Designing a minibinder against the flagellar motor protein MotB

Our target is a Bacteroidota protein annotated as flagellar motor protein MotB, and the sequence we use may be just one domain of it.

Target sequence: MQDTKLLFFFFLTGSMFTLQAQKMNAPSSQADKPIDIIKVYEMVVAEGYESSQIFETLATENFYLSNFEEAKKWFEKLFALNPNPEPLAYYRYAKSLEALKDLEKANQYLALYNSKLNK

Starting binder, a helical miniprotein of 67 residues: MTLDETVAEVARKHSDRVDRIDAATARQRVRQLDEKGALDDEANFARNMSVFPPEFVRDLFRAIRAR

Co-folded model of the target and the binder:
């Protein structure tokens, strides 16, 4: 007879006795309240500030979060403002396009990125 | 003095290292920390403001505490 309820009960009871001094799993590591960096810079842009550094930051942060539609938007704003961005911006833009299934444009920007590596 | 005005005042004192976009960015970060009830923890403030020059961050925290 396989009794999964009895097995869970024994593990749970044993763990509770050995962990009673550890206090009710209240996390003491909840002290940090991290900033939403994307929201910060979106609000700065909404106030009328435009800079290639802000657009690059918004694009890169969204890229690392796999928010590829948003990353694409901010890279395009970056390129409109700064026609000679850091080469990694072209690479990340291309990878964002690839994730969005725009493969022809992605390949164009990968080629552009590769052309910048030797400069 | 409001929180925004405090940020603006300290940013003006550090204008050689904190430009207008940096000041606007700092204001928004401080507003988020205020919304989260997190302006009273110096270590958390410094971590969330580490992109700015350390002297500016220290003076800003002190000015926020003094208001």
């Amino acid at each position: 007879m396989q009794d999964t309820k009895l097995l869970f009960f024994f593990f749970l009871t044993g763990s509770m006795f050995t962990l009673q001094a550890q206090k009710m799993n209240a996390p003491s590591s909840q002290a940090d309240k991290p900033i939403d960096i994307i929201k910060v810079y979106e609000m700065v842009v909404a106030e009328g500030y435009e800079s290639s550094q802000i657009f690059e930051t918004l694009a890169t942060e969204n890229f690392y979060l796999s928010n590829f539609e948003e990353a694409k938007k901010w890279f395009e704003k970056l390129f409109a403002l700064n026609p000679n961005p850091e080469p990694l911006a072209y690479y990340r833009y291309a990878k964002s396009l690839e994730a969005l299934k725009d493969l022809e444009k992605a390949n164009q920007y990968l080629a552009l990125y590769n052309s910048k590596l030797n400069k | 003095m409001t929180l925004d005005e405090t940020v603006a005042e300290v940013a003006r004192k550090h204008s050689d290292r904190v430009d207008r976009i940096d000041a606007a960015t700092a204001r928004q970060r401080v507003r988020q920390l205020d919304e989260k009830g997190a302006l009273d923890d110096e270590a958390n403030f410094a971590r969330n403001m580490s992109v700015f020059p350390p002297e500016f961050v220290r003076d800003l925290f002190r000015a926020i505490r003094a208001r």

The site centers on a target helix bearing Val40, Tyr41, Met43, Val44 and Glu47. On one side lies a loop that includes Asp32, Lys33, Pro34, Ile35 and Asp36, and on the other sits Tyr49. The binder meets this surface mainly with its second helix, with some help from its third. Every structure and every change in binding here is computed, and none is measured.

We begin with p.Arg27Asn and p.Gln28Leu, for which predicted affinity declines from that of the parent, our best design so far. In the parent's second helix, Arg27 forms a salt bridge with target Glu47, while Gln28 hydrogen-bonds to the same carboxylate and rests on target Val40 and Met43. Asparagine has no charge and leucine no polar tip, so Glu47 is probably left poorly partnered. The variant cannot be placed reliably, so this remains an inference.

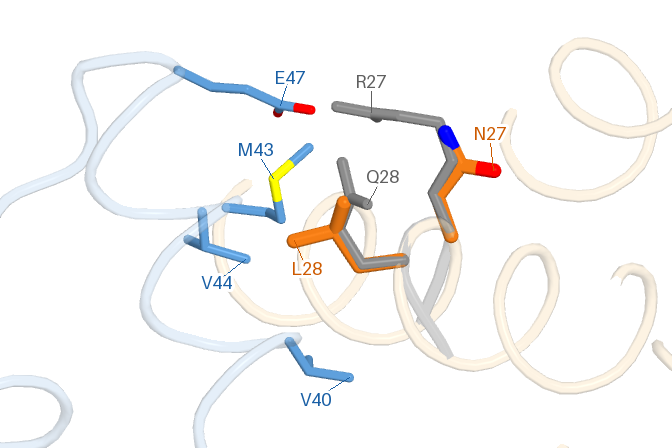
Binder edits p.Arg27Asn and p.Gln28Leu near target Val40, Met43 and Glu47, with old side chains gray, new ones orange and target residues blue. Here and below, any dashes link polar atoms that lie close in one sampled model; the discussion ignores those that don't recur across predictions.

With p.Thr25Val, p.Gln32Asn and p.Ala38Met in place, predicted binding falls, and the pose is uncertain. The parent's Thr25 lies against target Tyr41, and its loop residue Ala38 has no consistent partner. Its Gln32 lies along target Ile35 and Asp36, hydrogen-bonding to the Asp36 backbone. The shorter asparagine may not reach that far, though any of these edits could be responsible.

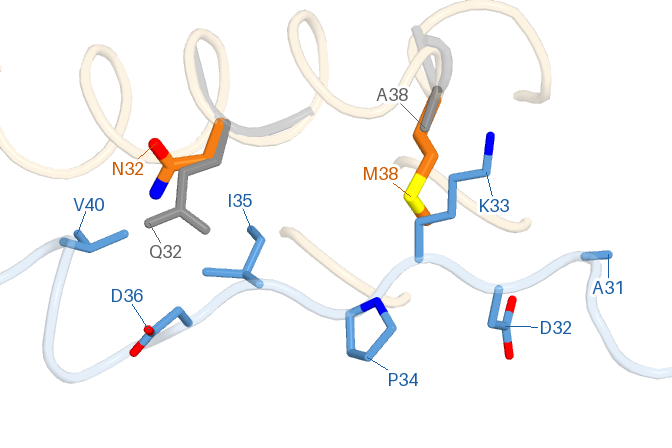
Edits p.Gln32Asn and p.Ala38Met beside the target stretch from Ala31 to Asp36.

The p.Asn48Glu change seems to hurt predicted binding. Asn48, in the binder's third helix, sits against target Ile35. Glutamate gives no dependable pose, perhaps because a longer, charged side chain is awkward beside a hydrophobic residue.

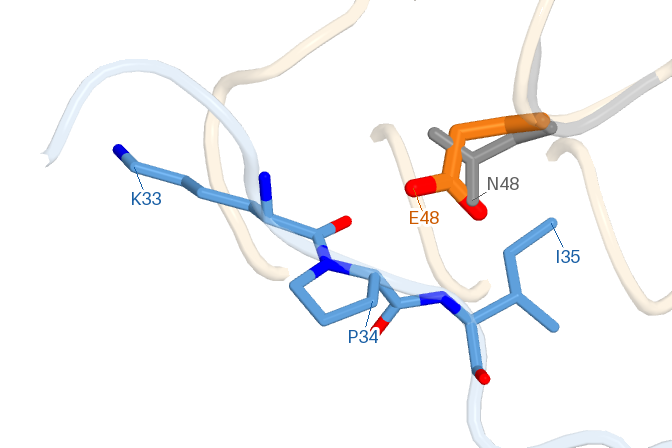
Edit p.Asn48Glu with target Lys33, Pro34 and Ile35.

The computed verdict on p.Arg31Ala, p.Arg47Tyr and p.Asn48Gln is reduced binding, with no clear placement. The parent's Arg31 only grazes target Glu47, and its Arg47 only grazes target Asp32. Removing both positive charges may weaken attraction to those acids. Glutamine also lengthens the side chain facing target Ile35, and we cannot separate these effects.

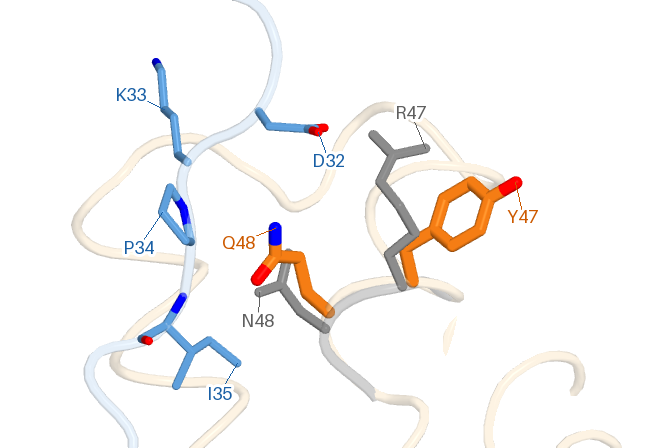
Edits p.Arg47Tyr and p.Asn48Gln near target Asp32 through Ile35.

The model suggests that p.Arg20Pro, p.Thr25Ile and p.Ala38Gly leave affinity lower than before, and it settles on no pose. The parent's Arg20 brushes target Tyr49. Proline could disturb the second helix there, isoleucine adds bulk against target Tyr41, and glycine could loosen the binder's loop. Each is a plausible cost.

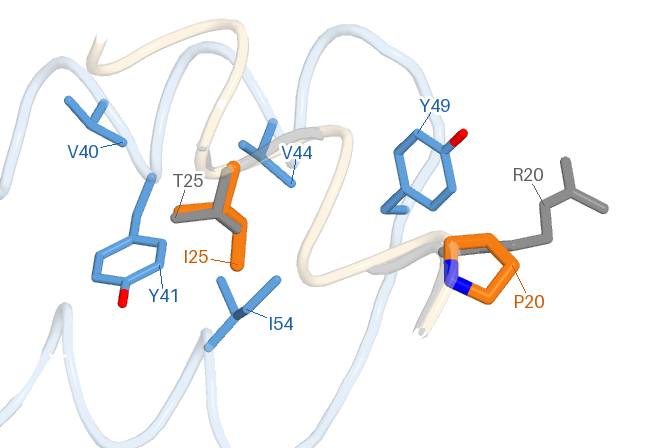
Edits p.Thr25Ile and p.Arg20Pro with target Tyr41, Val44 and Tyr49.

For the variant carrying p.Arg31Leu and p.Asn44His, modelled binding deteriorates. In the parent, these positions make only glancing contact with target Glu47 and Asp32, respectively. The variant has no trustworthy pose, and such faint contacts do little to explain the loss.

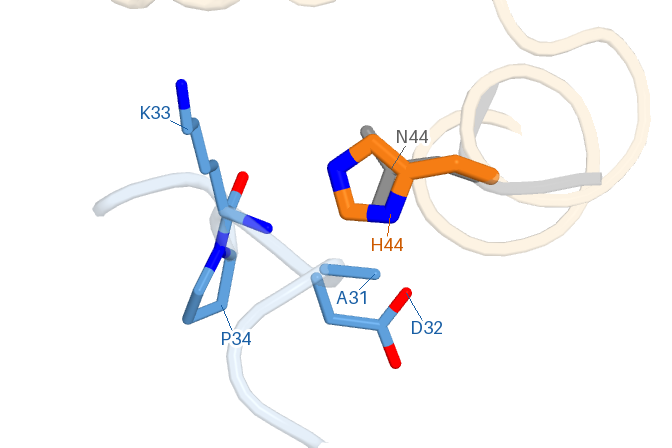
Edit p.Asn44His beside target Ala31 through Pro34.

For p.Val51Ile, predicted affinity improves on the parent. Val51, in a binder loop, has no steady contact with the target, whereas isoleucine just reaches target Tyr41. An extra carbon beside an aromatic ring could add a little hydrophobic packing, though so light a touch may not be the whole explanation. This design becomes the parent.

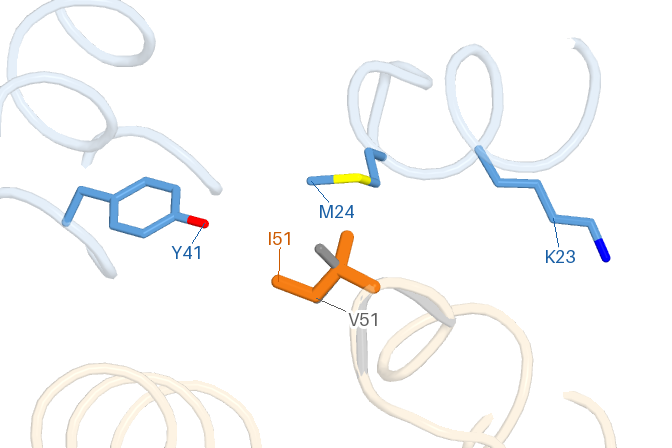
Edit p.Val51Ile with target Lys23, Met24 and Tyr41.

With p.Ala24Val in place, predicted binding falls steeply. In this parent, Ala24 of the second helix nestles against target Val44 and Tyr49. The valine variant cannot be confidently positioned, and one reading is that a branched side chain lacks room among this parent's neighboring residues.

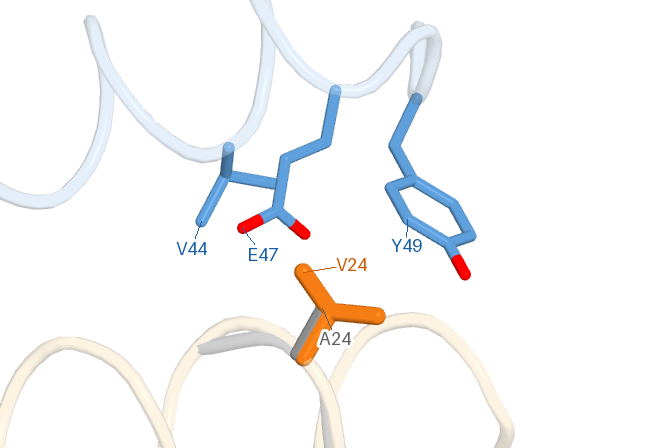
Edit p.Ala24Val among target Val44, Glu47 and Tyr49.

Together, p.Arg29Lys, p.Leu33Phe and p.Ala38Val seem to hurt predicted binding badly, leaving the pose unresolved. The parent's Arg29 lies across target Ile35 and Val40, and its Leu33 also meets Ile35, while Ala38 stays clear. Lysine keeps the charge but loses arginine's flat end, and phenylalanine is bulkier than leucine. The fit around Ile35 may therefore depend on shape as well as chemical class.

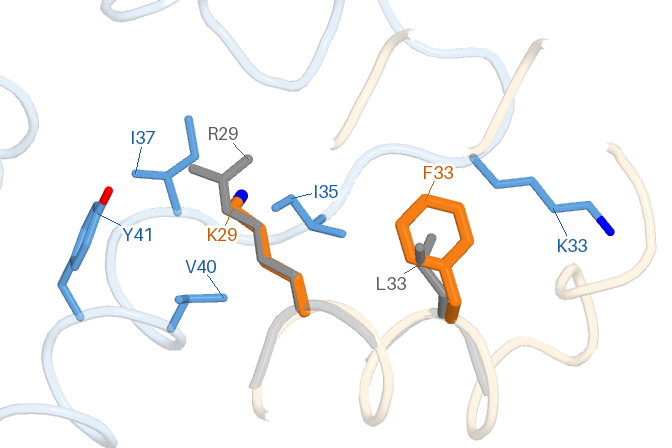
Edits p.Arg29Lys and p.Leu33Phe around target Ile35, Val40 and Tyr41.

The computed verdict on p.Thr25Leu and p.Lys36Asp is weaker binding, again without a reliable pose. Leucine enlarges the side chain against target Tyr41. Aspartate reverses the charge at the end of the binder's second helix, where Lys36 skims target Lys33 and Pro34. An acid near a lysine might look attractive, but this pair of edits shows no benefit.

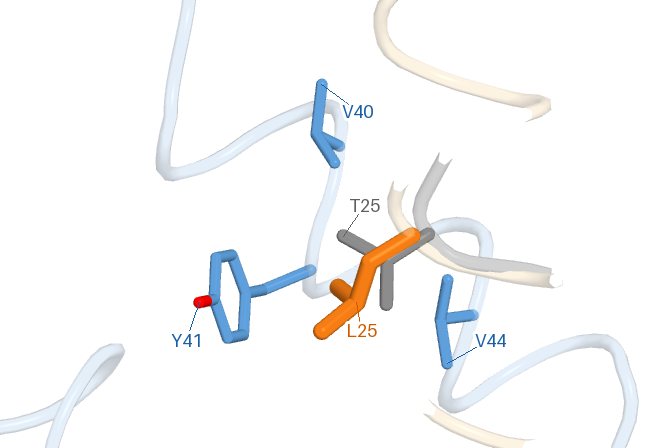
Edit p.Thr25Leu facing target Val40, Tyr41 and Val44.

The model suggests that p.Asn48Ser leaves affinity far lower than before. In the current parent, Asn48 both touches target Ile35 and hydrogen-bonds to its backbone. Serine, which yields no secure pose, is probably too short to do the same. With glutamate and glutamine also appearing in losing designs, this position seems to need an amide of just asparagine's length.

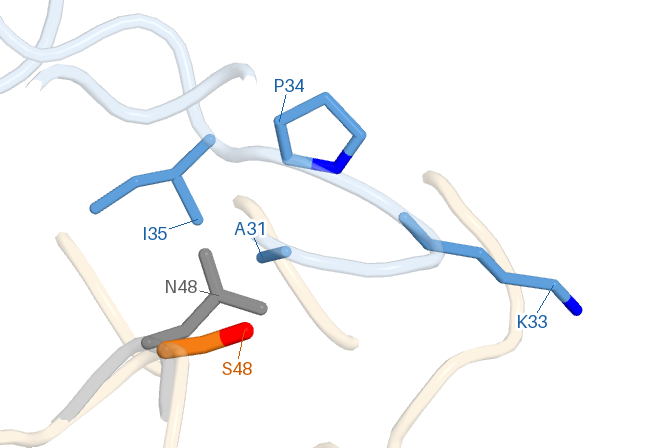
Edit p.Asn48Ser with target Ala31, Lys33, Pro34 and Ile35.

For the variant with p.Glu9Ala and p.Thr25Ile, modelled binding deteriorates sharply, and its placement is doubtful. Glu9, in the binder's first helix, has no regular target contact, so suspicion falls on isoleucine crowding target Tyr41. Every more hydrophobic replacement for Thr25 has come in a losing design, although never as a lone edit.

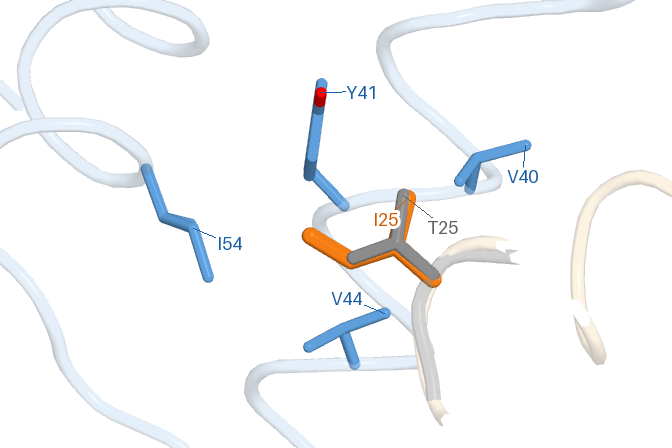
Edit p.Thr25Ile near target Val40, Tyr41, Val44 and Ile54.

For p.Gln28Tyr and p.Lys36Leu, predicted affinity improves greatly on the parent. Tyrosine keeps glutamine's hydrogen bond to target Glu47 and its contacts with Val40 and Met43, and adds packing against Val44 and Glu47. A broad ring with a hydroxyl suits a hydrophobic patch edged by an acid. Leu36, in place of the lightly touching lysine, rests on target Lys33 and hydrogen-bonds to it through the backbone. Removing a positive charge may ease that approach, and binder Asn48 now meets target Pro34 too. The edits share the credit, and both pass into the new parent.

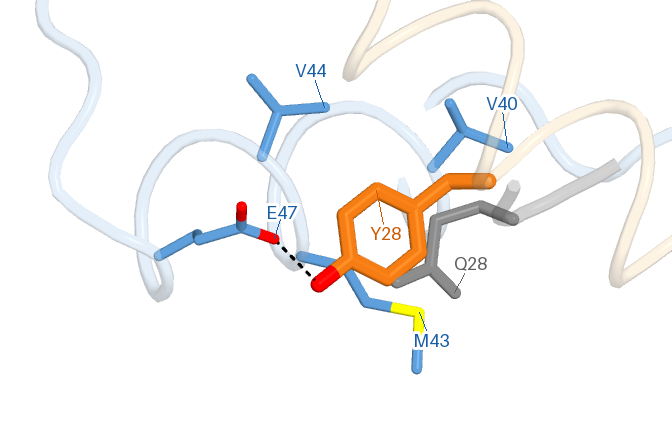
Edit p.Gln28Tyr with target Val40, Met43, Val44 and Glu47.

With p.Glu9Ala, p.Ala24Val and p.Thr25Ser in place, predicted binding rises. Position 9 still stays off the target. Val24 touches target Val44 as well as Tyr49, where this parent's alanine meets only Tyr49. Ser25 trades threonine's packing on target Tyr41 for light contact with Val40, Tyr41 and Val44, and binder Arg20 settles against Tyr49. Recall that valine alone was strongly disfavored. The smaller serine may make room for it, or the intervening Tyr28 and Leu36 may have changed the fit. All three edits are carried forward.

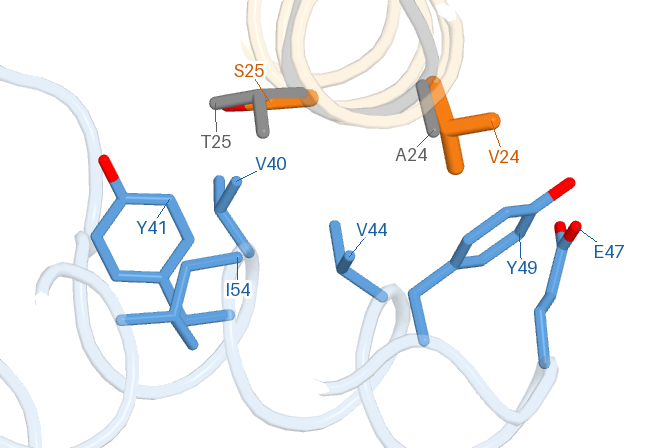
Edits p.Ala24Val and p.Thr25Ser with target Val40, Tyr41, Val44 and Tyr49.

The p.Ala38Tyr change seems to hurt predicted binding severely. In this parent, the binder's loop residue Ala38 has come to rest against target Lys33. Tyrosine gives no convincing pose, and its ring may simply be too large for the space a methyl group fills.

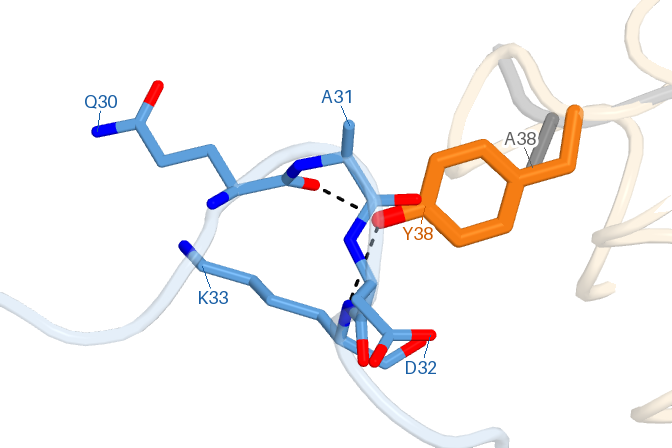
Edit p.Ala38Tyr beside target Gln30 through Lys33.

The computed verdict on p.Arg27Asp, p.Tyr28Ile and p.Arg29Asn is greatly reduced binding, with no settled pose. Aspartate turns the salt-bridge partner of target Glu47 into a like charge, and isoleucine cannot supply tyrosine's hydrogen bond to that acid. Asparagine is probably too short to replace Arg29, which now hydrogen-bonds to target Tyr41 while covering Ile35 and Val40. We cannot say which matters most.

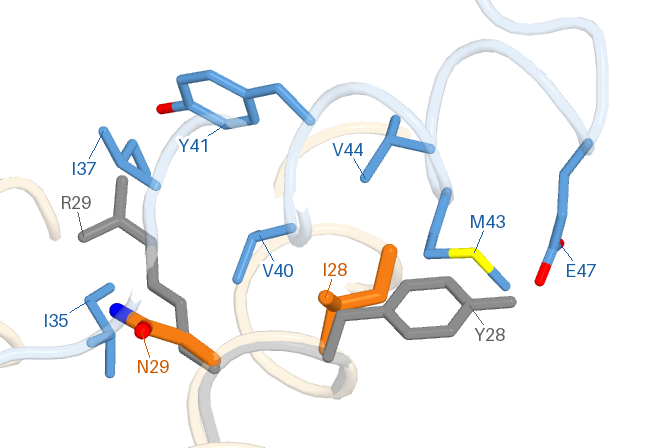
Edits p.Tyr28Ile and p.Arg29Asn with target Ile35, Val40, Tyr41, Met43 and Glu47.

The model suggests that p.Gln32Ser and p.Leu33Phe leave affinity far lower than before. The parent's Gln32 spans target Ile35, Asp36 and Val40 and bonds to the Asp36 backbone, while Leu33 leans on Ile35. Neither replacement holds a steady contact, and the binder shifts. Its Tyr28 leaves target Val40, and its Leu36 and Asn48 lose their hydrogen bonds to target Lys33. The original pair seems to help seat the whole interface.

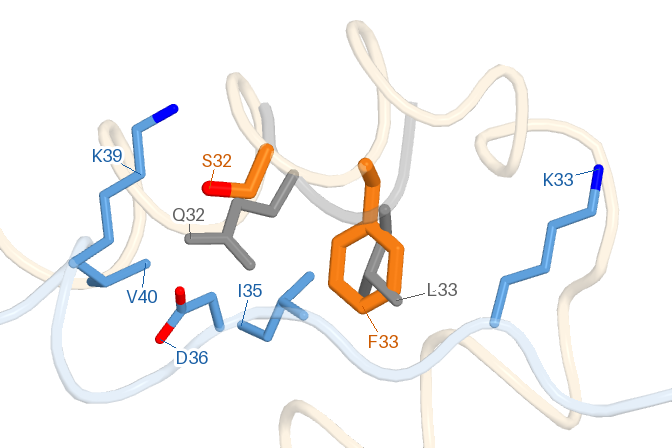
Edits p.Gln32Ser and p.Leu33Phe near target Lys33, Ile35, Asp36 and Val40.

The best design overall carries p.Glu9Ala, p.Ala24Val, p.Thr25Ser, p.Gln28Tyr, p.Lys36Leu and p.Val51Ile. It is predicted to bind far better than the starting binder, with a confidently modelled interface.

Final sequence: MTLDETVAAVARKHSDRVDRIDAVSARYRVRQLDELGALDDEANFARNMSIFPPEFVRDLFRAIRAR

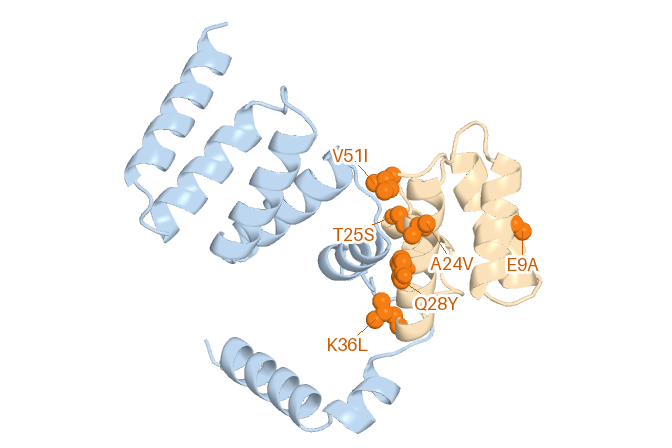
The final complex, with the target pale blue, the binder pale orange and the side chains that differ from the start as orange spheres.

So what does this target want? Along its helix, the predictions favor a positive charge at binder position 27 and a hydrogen-bonding aromatic at 28, both serving target Glu47, with the ring covering Val40 and Met43. They favor binder Arg29 reaching target Tyr41, with isoleucine at 51 nearby, and binder Arg20, Ile21 and Val24 gathered around target Tyr49. The valine is favored only in company that includes the small Ser25.

Along the target's loop, the predictions favor hydrophobic contact from binder Leu33 and Leu36, a small alanine at 38, and amides that reach the target backbone: Gln32 to Asp36, Asn44 to Lys33, and Asn48 to Lys33 and Ile35. They argue most directly against replacing Asn48 or putting a large ring at 38. On the evidence of combined edits, they also discourage shortening Gln32, placing phenylalanine at 33, adding hydrophobic bulk at 25, and depriving target Glu47 of its polar partners.